Substitutions in a minibinder against a Spirosoma response regulatory domain

The starting design is an 85-residue minibinder with four helices. Its target is a response regulatory domain-containing protein from Spirosoma, possibly just one domain of it. All structures and binding outcomes here come from computed models of the complex, not from measurement.

Target: MKPIQGQLHLTTNFNNAKLLVIESNNSHWELIQQALKSSLHEVTCQHAATAEEALRLINQWTEQELGLPKLIILDLYLPHQSDGLSLLQKIKSKEPAISSIPVVIFSASGARSDIQSAYQSGASAYMIKPQDAQQWTRVFTHLRQYWWETVHLPNVNYRL

Starting design: DLEFVIPALFRIIAIYASDRFSFALMLLVGSVIENYKPENGGDIDPKELAEEVYEELREVAENKSDDDDLEQILDAIEEIAEELQ

Predicted structure:
């Protein structure tokens, strides 16, 4: 019974979900776009290559509320770390409709100070970019496989 | 055994987290799995993986005070990790 409930919630979240991807590196943007297309094709994606473009989009959507993204994926180096952190802080300082949008960092940096700074600035999660392109796709495939398959999980005693 | 632990981690998030947050947390867990390197370079130990996911989610929780969803998620993962030997 409960696995079916989890499946229904995830299906609702997928349909017409809009993501904002803030990524200045074109090659990395292409990898993210390809991974989303192959693994989460129900999700629509808006790209911003700069912090300024991202803020302009967010401001436009704020006036129309109905178009706000459900999640923001943000490269911390945009192109500098201070640019990504500054943008994160600006997003989190806005009104609740915007500040409540989860911001997931997706960065090549595994540096402890970068991770701590991002969380202290309000990041919802910090993801480290994997070493190869197939791993990028698998990050999103894990989400689809297990989230989508919650009704198919063994329901015996996963809590051991 | 990884074939039960990994799905349980995602299921815990699906049960307790809100719709938007659930999406972000599942992406995080997927990232942890793909970047995880076993301490001895051997097979992935299910308990070590669960503990790694716990530590990453604890860091999220330290910056989102009074979040009941995160507390429930952390408790559930801790229970699974404690039962793995």
């Amino acid at each position: 019974m409960k696995p079916i409930q989890g499946q229904l919630h995830l299906t609702t979240n997928f349909n017409n979900a809009k993501l904002l991807v803030i990524e200045s590196n074109n090659s990395h943007w292409e990898l993210i776009q390809q991974a989303l297309k192959s693994s989460l094709h129900e999700v629509t994606c808006q790209h911003a290559a700069t912090a300024e473009e991202a803020l302009r989009l967010i401001n436009q959507w704020t006036e129309q509320e109905l178009g706000l993204p459900k999640l923001i994926i943000l490269d911390l180096y945009l192109p500098h770390q201070s640019d990504g952190l500054s943008l994160l802080q600006k997003i989190k300082s806005k009104e609740p409709a915007i500040s409540s949008i989860p911001v997931v960092i997706f960065s090549a940096s595994g540096a402890r100070s970068d991770i701590q700074s991002a969380y202290q600035s309000g990041a919802s999660a910090y993801m480290i970019k994997p070493q190869d392109a197939q791993q990028w796709t698998r990050v999103f495939t894990h989400l689809r496989q297990y989230w989508w398959e919650t009704v198919h999980l063994p329901n015996v005693n996963y809590r051991l | 055994d990884l074939e039960f632990v990994i799905p349980a981690l995602f299921r815990i998030i699906a049960i307790y987290a809100s719709d938007r947050f659930s999406f972000a947390l599942m992406l995080l867990v997927g990232s942890v799995i793909e970047n995880y390197k076993p301490e001895n370079g051997g097979d992935i130990d299910p308990k070590e993986l669960a503990e790694e996911v716990y530590e990453e989610l604890r860091e999220v929780a330290e910056n989102k005070s009074d979040d009941d969803d995160l507390e429930q998620i952390l408790d559930a993962i801790e229970e699974i990790a404690e039962e793995l030997q």

Binder helix 2 makes most of the contacts. Its F23, M26 and L27 lie on a hydrophobic target surface that includes L71, M127 and L143, while its E34 pairs with target R138. Helix 1 rests on target Y146 and Y158, helix 3 on target Y119, and helix 4 on target Y158 and R159. Each step modifies the working design, the best one so far, and is compared with it.

Step 1. With E56->P and E59->Q in helix 3, computed binding falls sharply. Binder E56 only grazes target Y119, while E59 rests on that ring and forms a salt bridge with target R112. The variant has no reliable pose. Proline lacks the backbone NH that a helix needs and is a plausible cause, though the pair is not separated. Both are dropped.

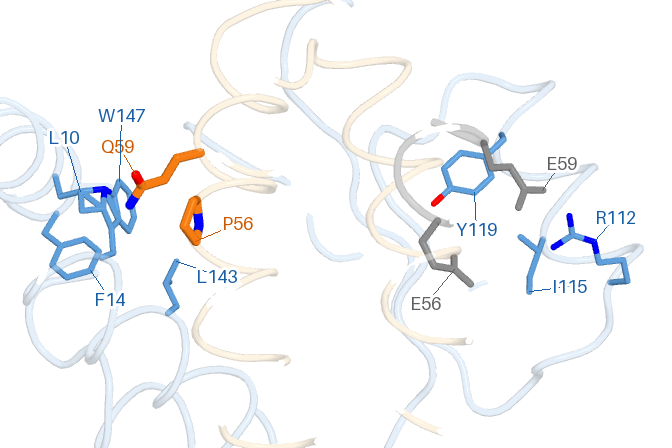
E56->P and E59->Q laid onto the earlier pose near target R112 and Y119, with old side chains gray, new ones orange and target residues blue. In every panel, a dashed line is a polar contact in that particular model; the text follows the consensus of the predictions, so the two can differ.

Step 2. D19->E in helix 2 makes the design less likely to bind, by the model. The aspartate hydrogen-bonds to target N13, whereas the glutamate variant cannot be placed with confidence. The charge is unchanged, so the extra length may be what fits poorly. D19 stays.

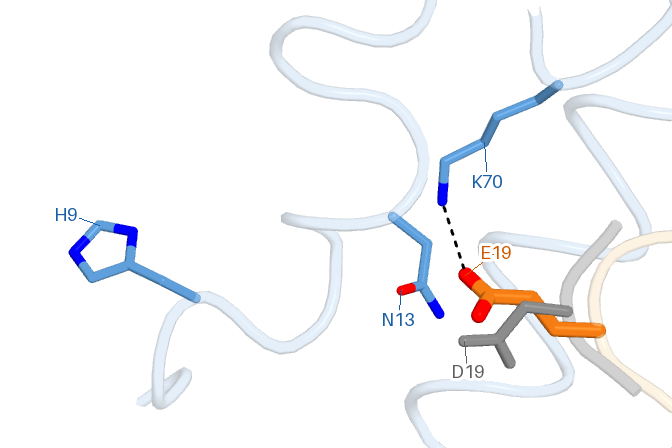
D19->E with target H9, N13 and K70.

Step 3. S31->N in helix 2 raises computed binding. Serine touches target M127 and hydrogen-bonds to the backbone of target I128. Asparagine does both and also reaches target V139, so it probably fills the site better while remaining a polar partner for the strand. N31 enters the working design.

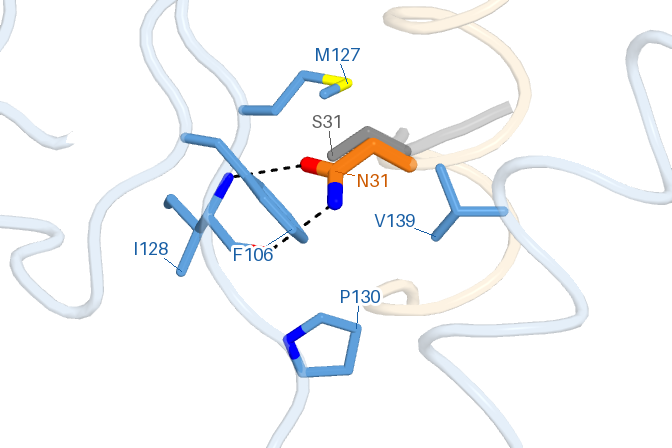
S31->N with target M127, I128 and V139.

Step 4. After A76->L and E79->L in helix 4, the design is much less likely to bind, by the model. Binder A76 sits against target Y158, and E79 forms a salt bridge with target R159. No dependable pose emerges for the variant. Leucine may crowd the tyrosine at 76 and cannot pair with the arginine at 79; either could matter. Neither is kept.

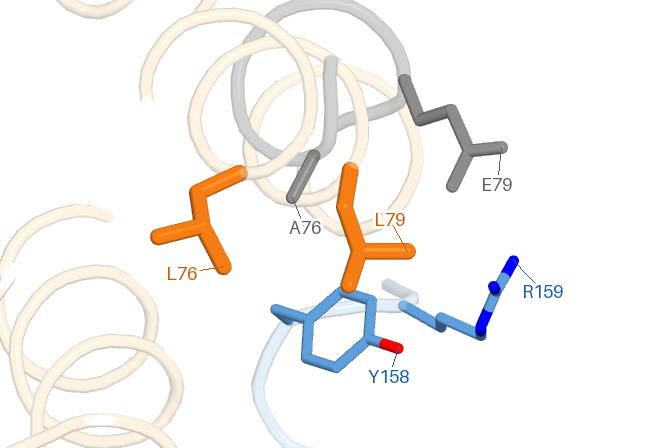
A76->L and E79->L laid onto the earlier pose beside target Y158 and R159.

Step 5. Computed binding goes up with S22->G in helix 2 and E59->I in helix 3. Binder position 22 has no lasting target contact in either form. Isoleucine at 59 gives up the salt bridge to target R112 but stays on target Y119, whose ring may suit a nonpolar neighbour. Elsewhere, binder L27 gains contact with target L71, and helix 1 loses contacts with target Y158 and L160. The credit cannot be divided, and both substitutions carry forward.

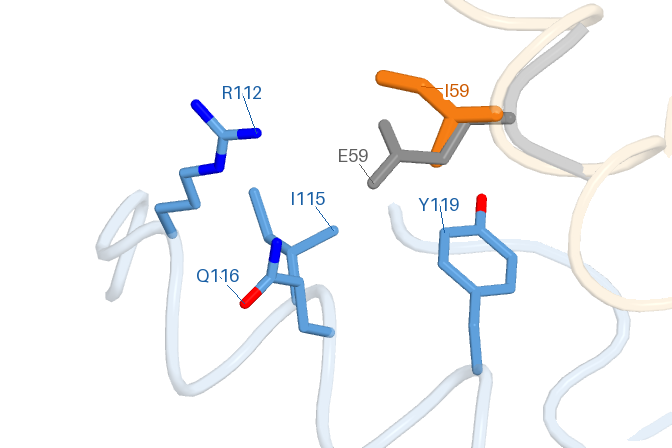
E59->I with target R112, I115 and Y119.

Step 6. R20->Q with E34->W, both in helix 2, brings a large drop in computed binding. Binder Q20 keeps the arginine's contacts with target K70 and P102 and adds a hydrogen bond to the K70 backbone. Binder W34 still touches target Q135 and R138, but the glutamate's salt bridge to R138 and hydrogen bond to H142 are gone. Binder N31 also leaves target V139. The lost polar network is the likelier cause, and the pair is discarded.

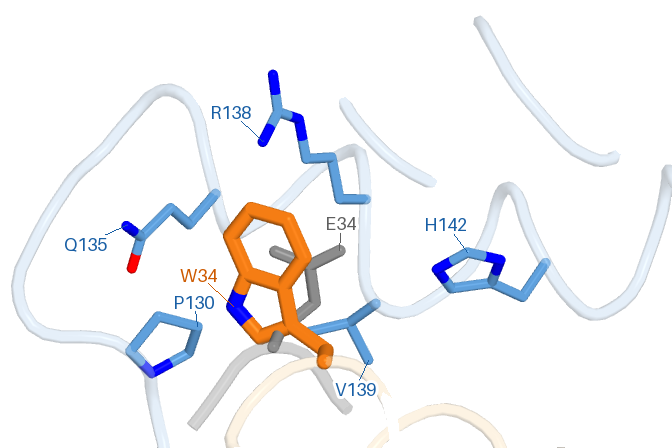
E34->W with target Q135, R138, V139 and H142.

Step 7. R11->F in helix 1 and D19->H in helix 2 leave the design far less likely to bind, by the model. Binder R11 lies against target I4, and D19 touches target L10 and hydrogen-bonds to target N13. The variant's placement is too uncertain to read contacts from. As in step 2, a larger residue at 19 may fit badly, although the phenylalanine could also be responsible. The working design stands.

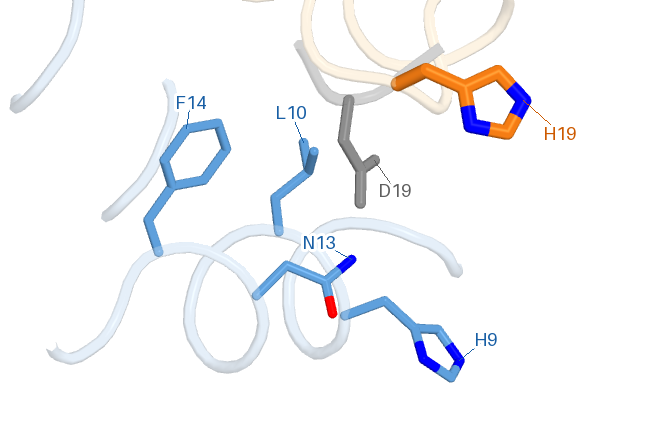
D19->H laid onto the earlier pose near target L10, N13 and F14.

Step 8. I15->A in helix 1 and M26->A in helix 2 increase computed binding. Binder position 15 goes from lying on target I4 to just brushing L153, and position 26 moves from target L143 to Y146. The pose shifts: helix 1 picks up target Q145 and E149, binder I6 and P7 leave target Y146, and binder D19 loses its hydrogen bond to target N13. Smaller side chains may let the helices settle differently against the target. Both alanines are adopted.

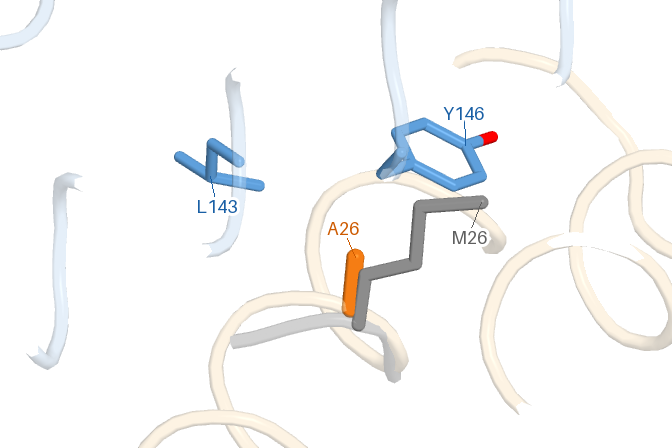
M26->A with target L143 and Y146.

Step 9. Computed binding drops steeply with N31->S and E34->K in helix 2. Binder N31 bonds to the target I128 backbone and E34 to target R138 and H142, but the variant finds no trustworthy pose. Serine at 31 was compatible with the starting complex, so suspicion falls mainly on the lysine, which puts a positive charge where R138 had an acidic partner. N31 and E34 remain.

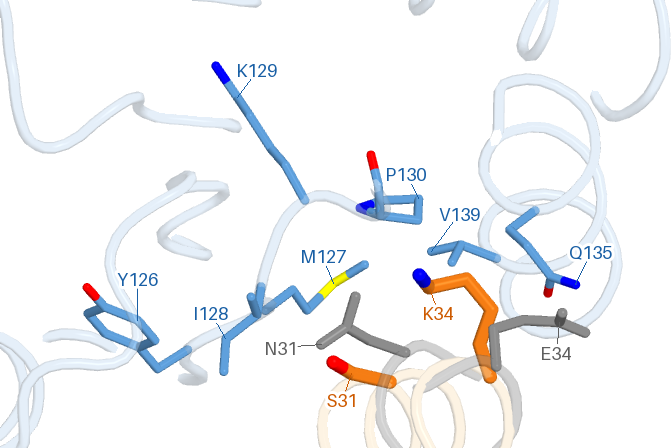
N31->S and E34->K with target M127, I128, Q135 and V139.

Step 10. The model rates L28->A with E34->H, both in helix 2, as much less likely to bind. Binder L28 covers target A125, and E34 engages target R138 and H142. The variant's pose is unresolved. Alanine could leave a gap over the strand, and histidine cannot supply the negative charge, so both are suspects. Neither is retained.

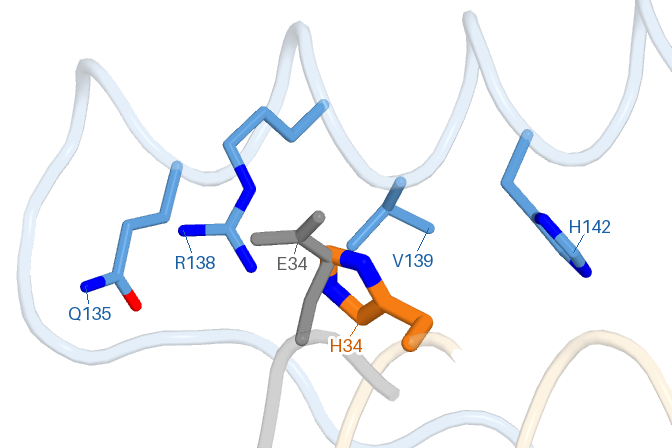
E34->H with target Q135, R138, V139 and H142.

Step 11. With R20->H in helix 2 and Q72->R in helix 4, computed binding goes down. Binder R20 lies along target K70 and P102 and hydrogen-bonds to target S100; histidine keeps only P102. Binder position 72 has no persistent contact before or after. The shorter reach at 20 is a reasonable explanation, though helix 1 also loses contacts with target Q145 and E149. The pair is set aside.

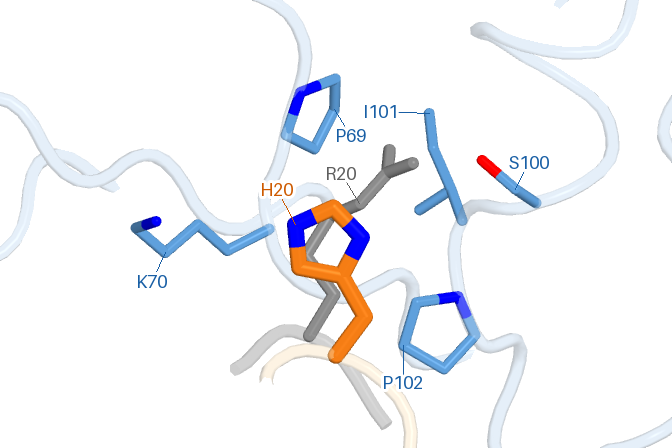
R20->H with target K70, S100 and P102.

Step 12. F23->L in helix 2 and S65->K in a loop make the design more likely to bind, by the model. Phenylalanine contacts target F14, L19, L71 and L143. Leucine keeps L143 and turns to target Y146 and W147, while binder L27 gains target I73 and binder R11 loses its salt bridge with target E149. Binder position 65 makes no regular contact in either form, so repacking around 23 is the likelier source of the gain. Both join the working design.

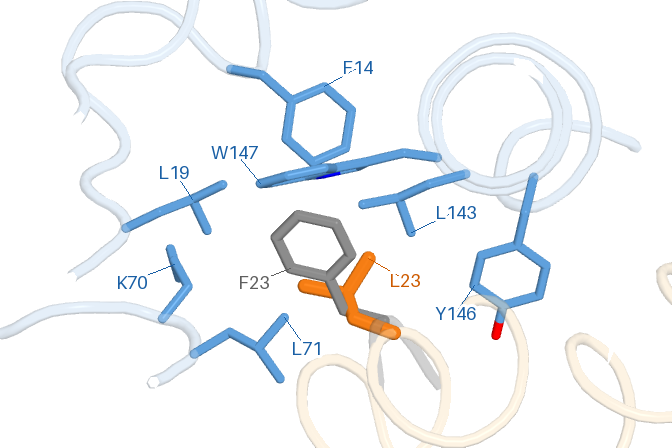
F23->L with target F14, L71, L143, Y146 and W147.

Step 13. P7->R in helix 1 with K64->R in a loop leaves computed binding about level. Binder P7 only skims target Q145, and neither new arginine holds a target contact. Binder L27 loses target L71 without evident cost. Both substituted positions appear peripheral, and the working design is unchanged.

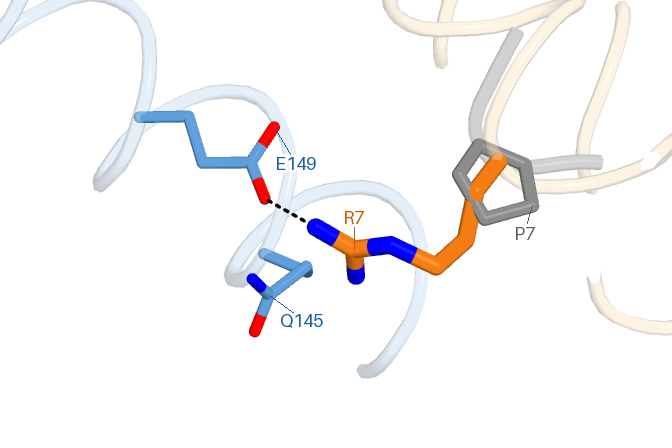
P7->R with target Q145 and E149.

Step 14. L28->I alone, in helix 2, sends computed binding far down. Both isomers touch target A125, and binder L27 even gains target V104, so the contacts do not explain the loss. Isoleucine branches closer to the backbone, which may be awkward where the helix meets the target strand. L28 stays.

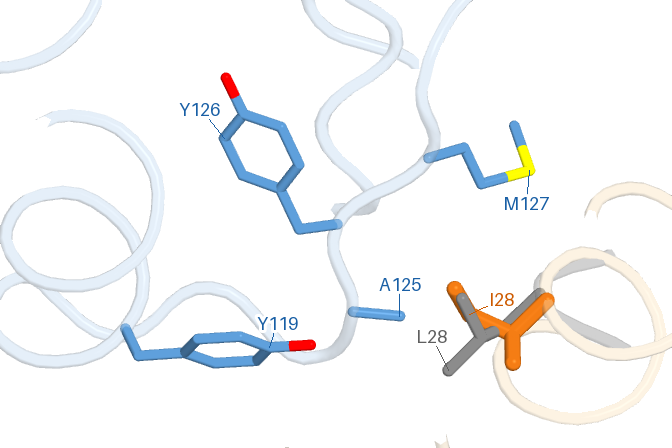
L28->I with target Y119, A125, Y126 and M127.

Step 15. L23->F in helix 2 and N63->D in helix 3 make binding much less likely, by the model. Phenylalanine returns to target F14 and L71, keeping L143 but giving up Y146 and W147, and binder R11 regains its salt bridge with target E149. Binder D63 touches target Y119 as the asparagine does, now with a negative charge. The result agrees with a preference for leucine at 23, but the aspartate may share the blame. Both are rejected.

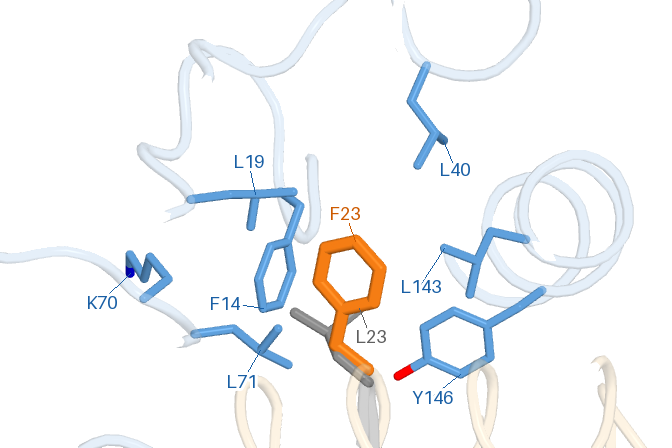
L23->F with target F14, L71, L143 and Y146.

Step 16. K64->R by itself makes no appreciable difference to computed binding. Neither basic side chain at this binder loop position stays in touch with the target. Binder N35 gains target P130, while binder I33 loses target H142. K64 is retained.

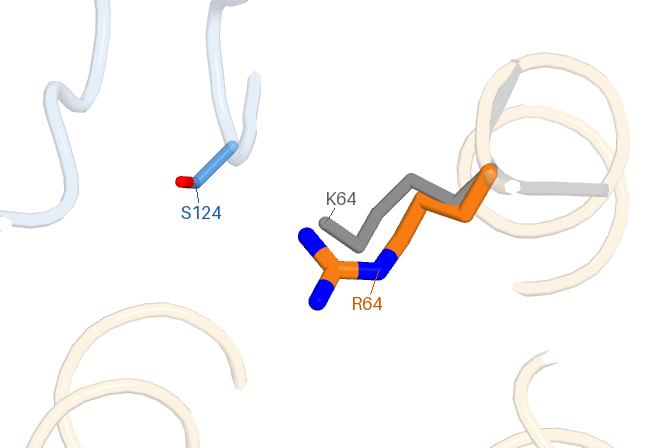
K64->R with target S124.

The best design overall comes from step 12 and carries I15->A, S22->G, F23->L, M26->A, S31->N, E59->I and S65->K. Its predicted interface is confident, and by the model it is far more likely to bind than the starting design.

Final design: DLEFVIPALFRIIAAYASDRFGLALALLVGNVIENYKPENGGDIDPKELAEEVYEELRIVAENKKDDDDLEQILDAIEEIAEELQ

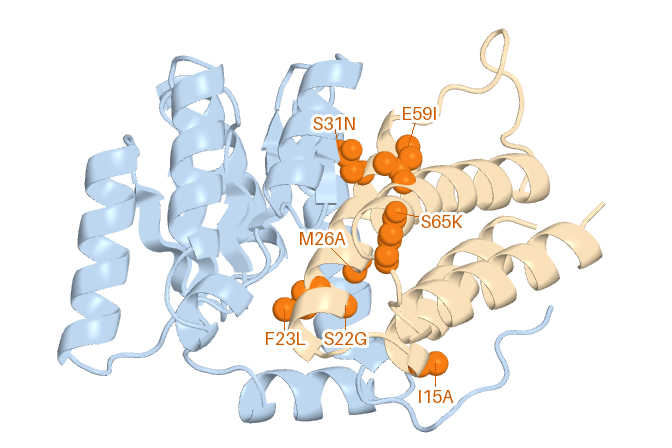
The whole final complex, with the target pale blue, the binder pale orange and side chains that differ from the start as orange spheres.

The predictions favor a binder whose helix 2 lays aliphatic side chains on the target's hydrophobic surface: L23 against target L143, Y146 and W147, L27 among target L71, I73, M127 and F140, and L28 over target A125. Polar anchors flank them, with binder N31 bonding to the target I128 backbone, E34 pairing with target R138 and H142, and R20 reaching target S100. Around this core, the favored design has alanines at 15 and 26, a nonpolar residue at 59 on target Y119, and A76 and E79 facing target Y158 and R159.

The clearest things to avoid, by the model, are isoleucine at binder position 28 and a longer acid at 19, each tested alone. Paired substitutions also argue against replacing E34 or R20, restoring phenylalanine at 23, placing proline within helix 3, and putting leucines at 76 and 79. Shape appears to matter as much as chemical class on this target, since even conservative swaps at the interface can lower predicted binding.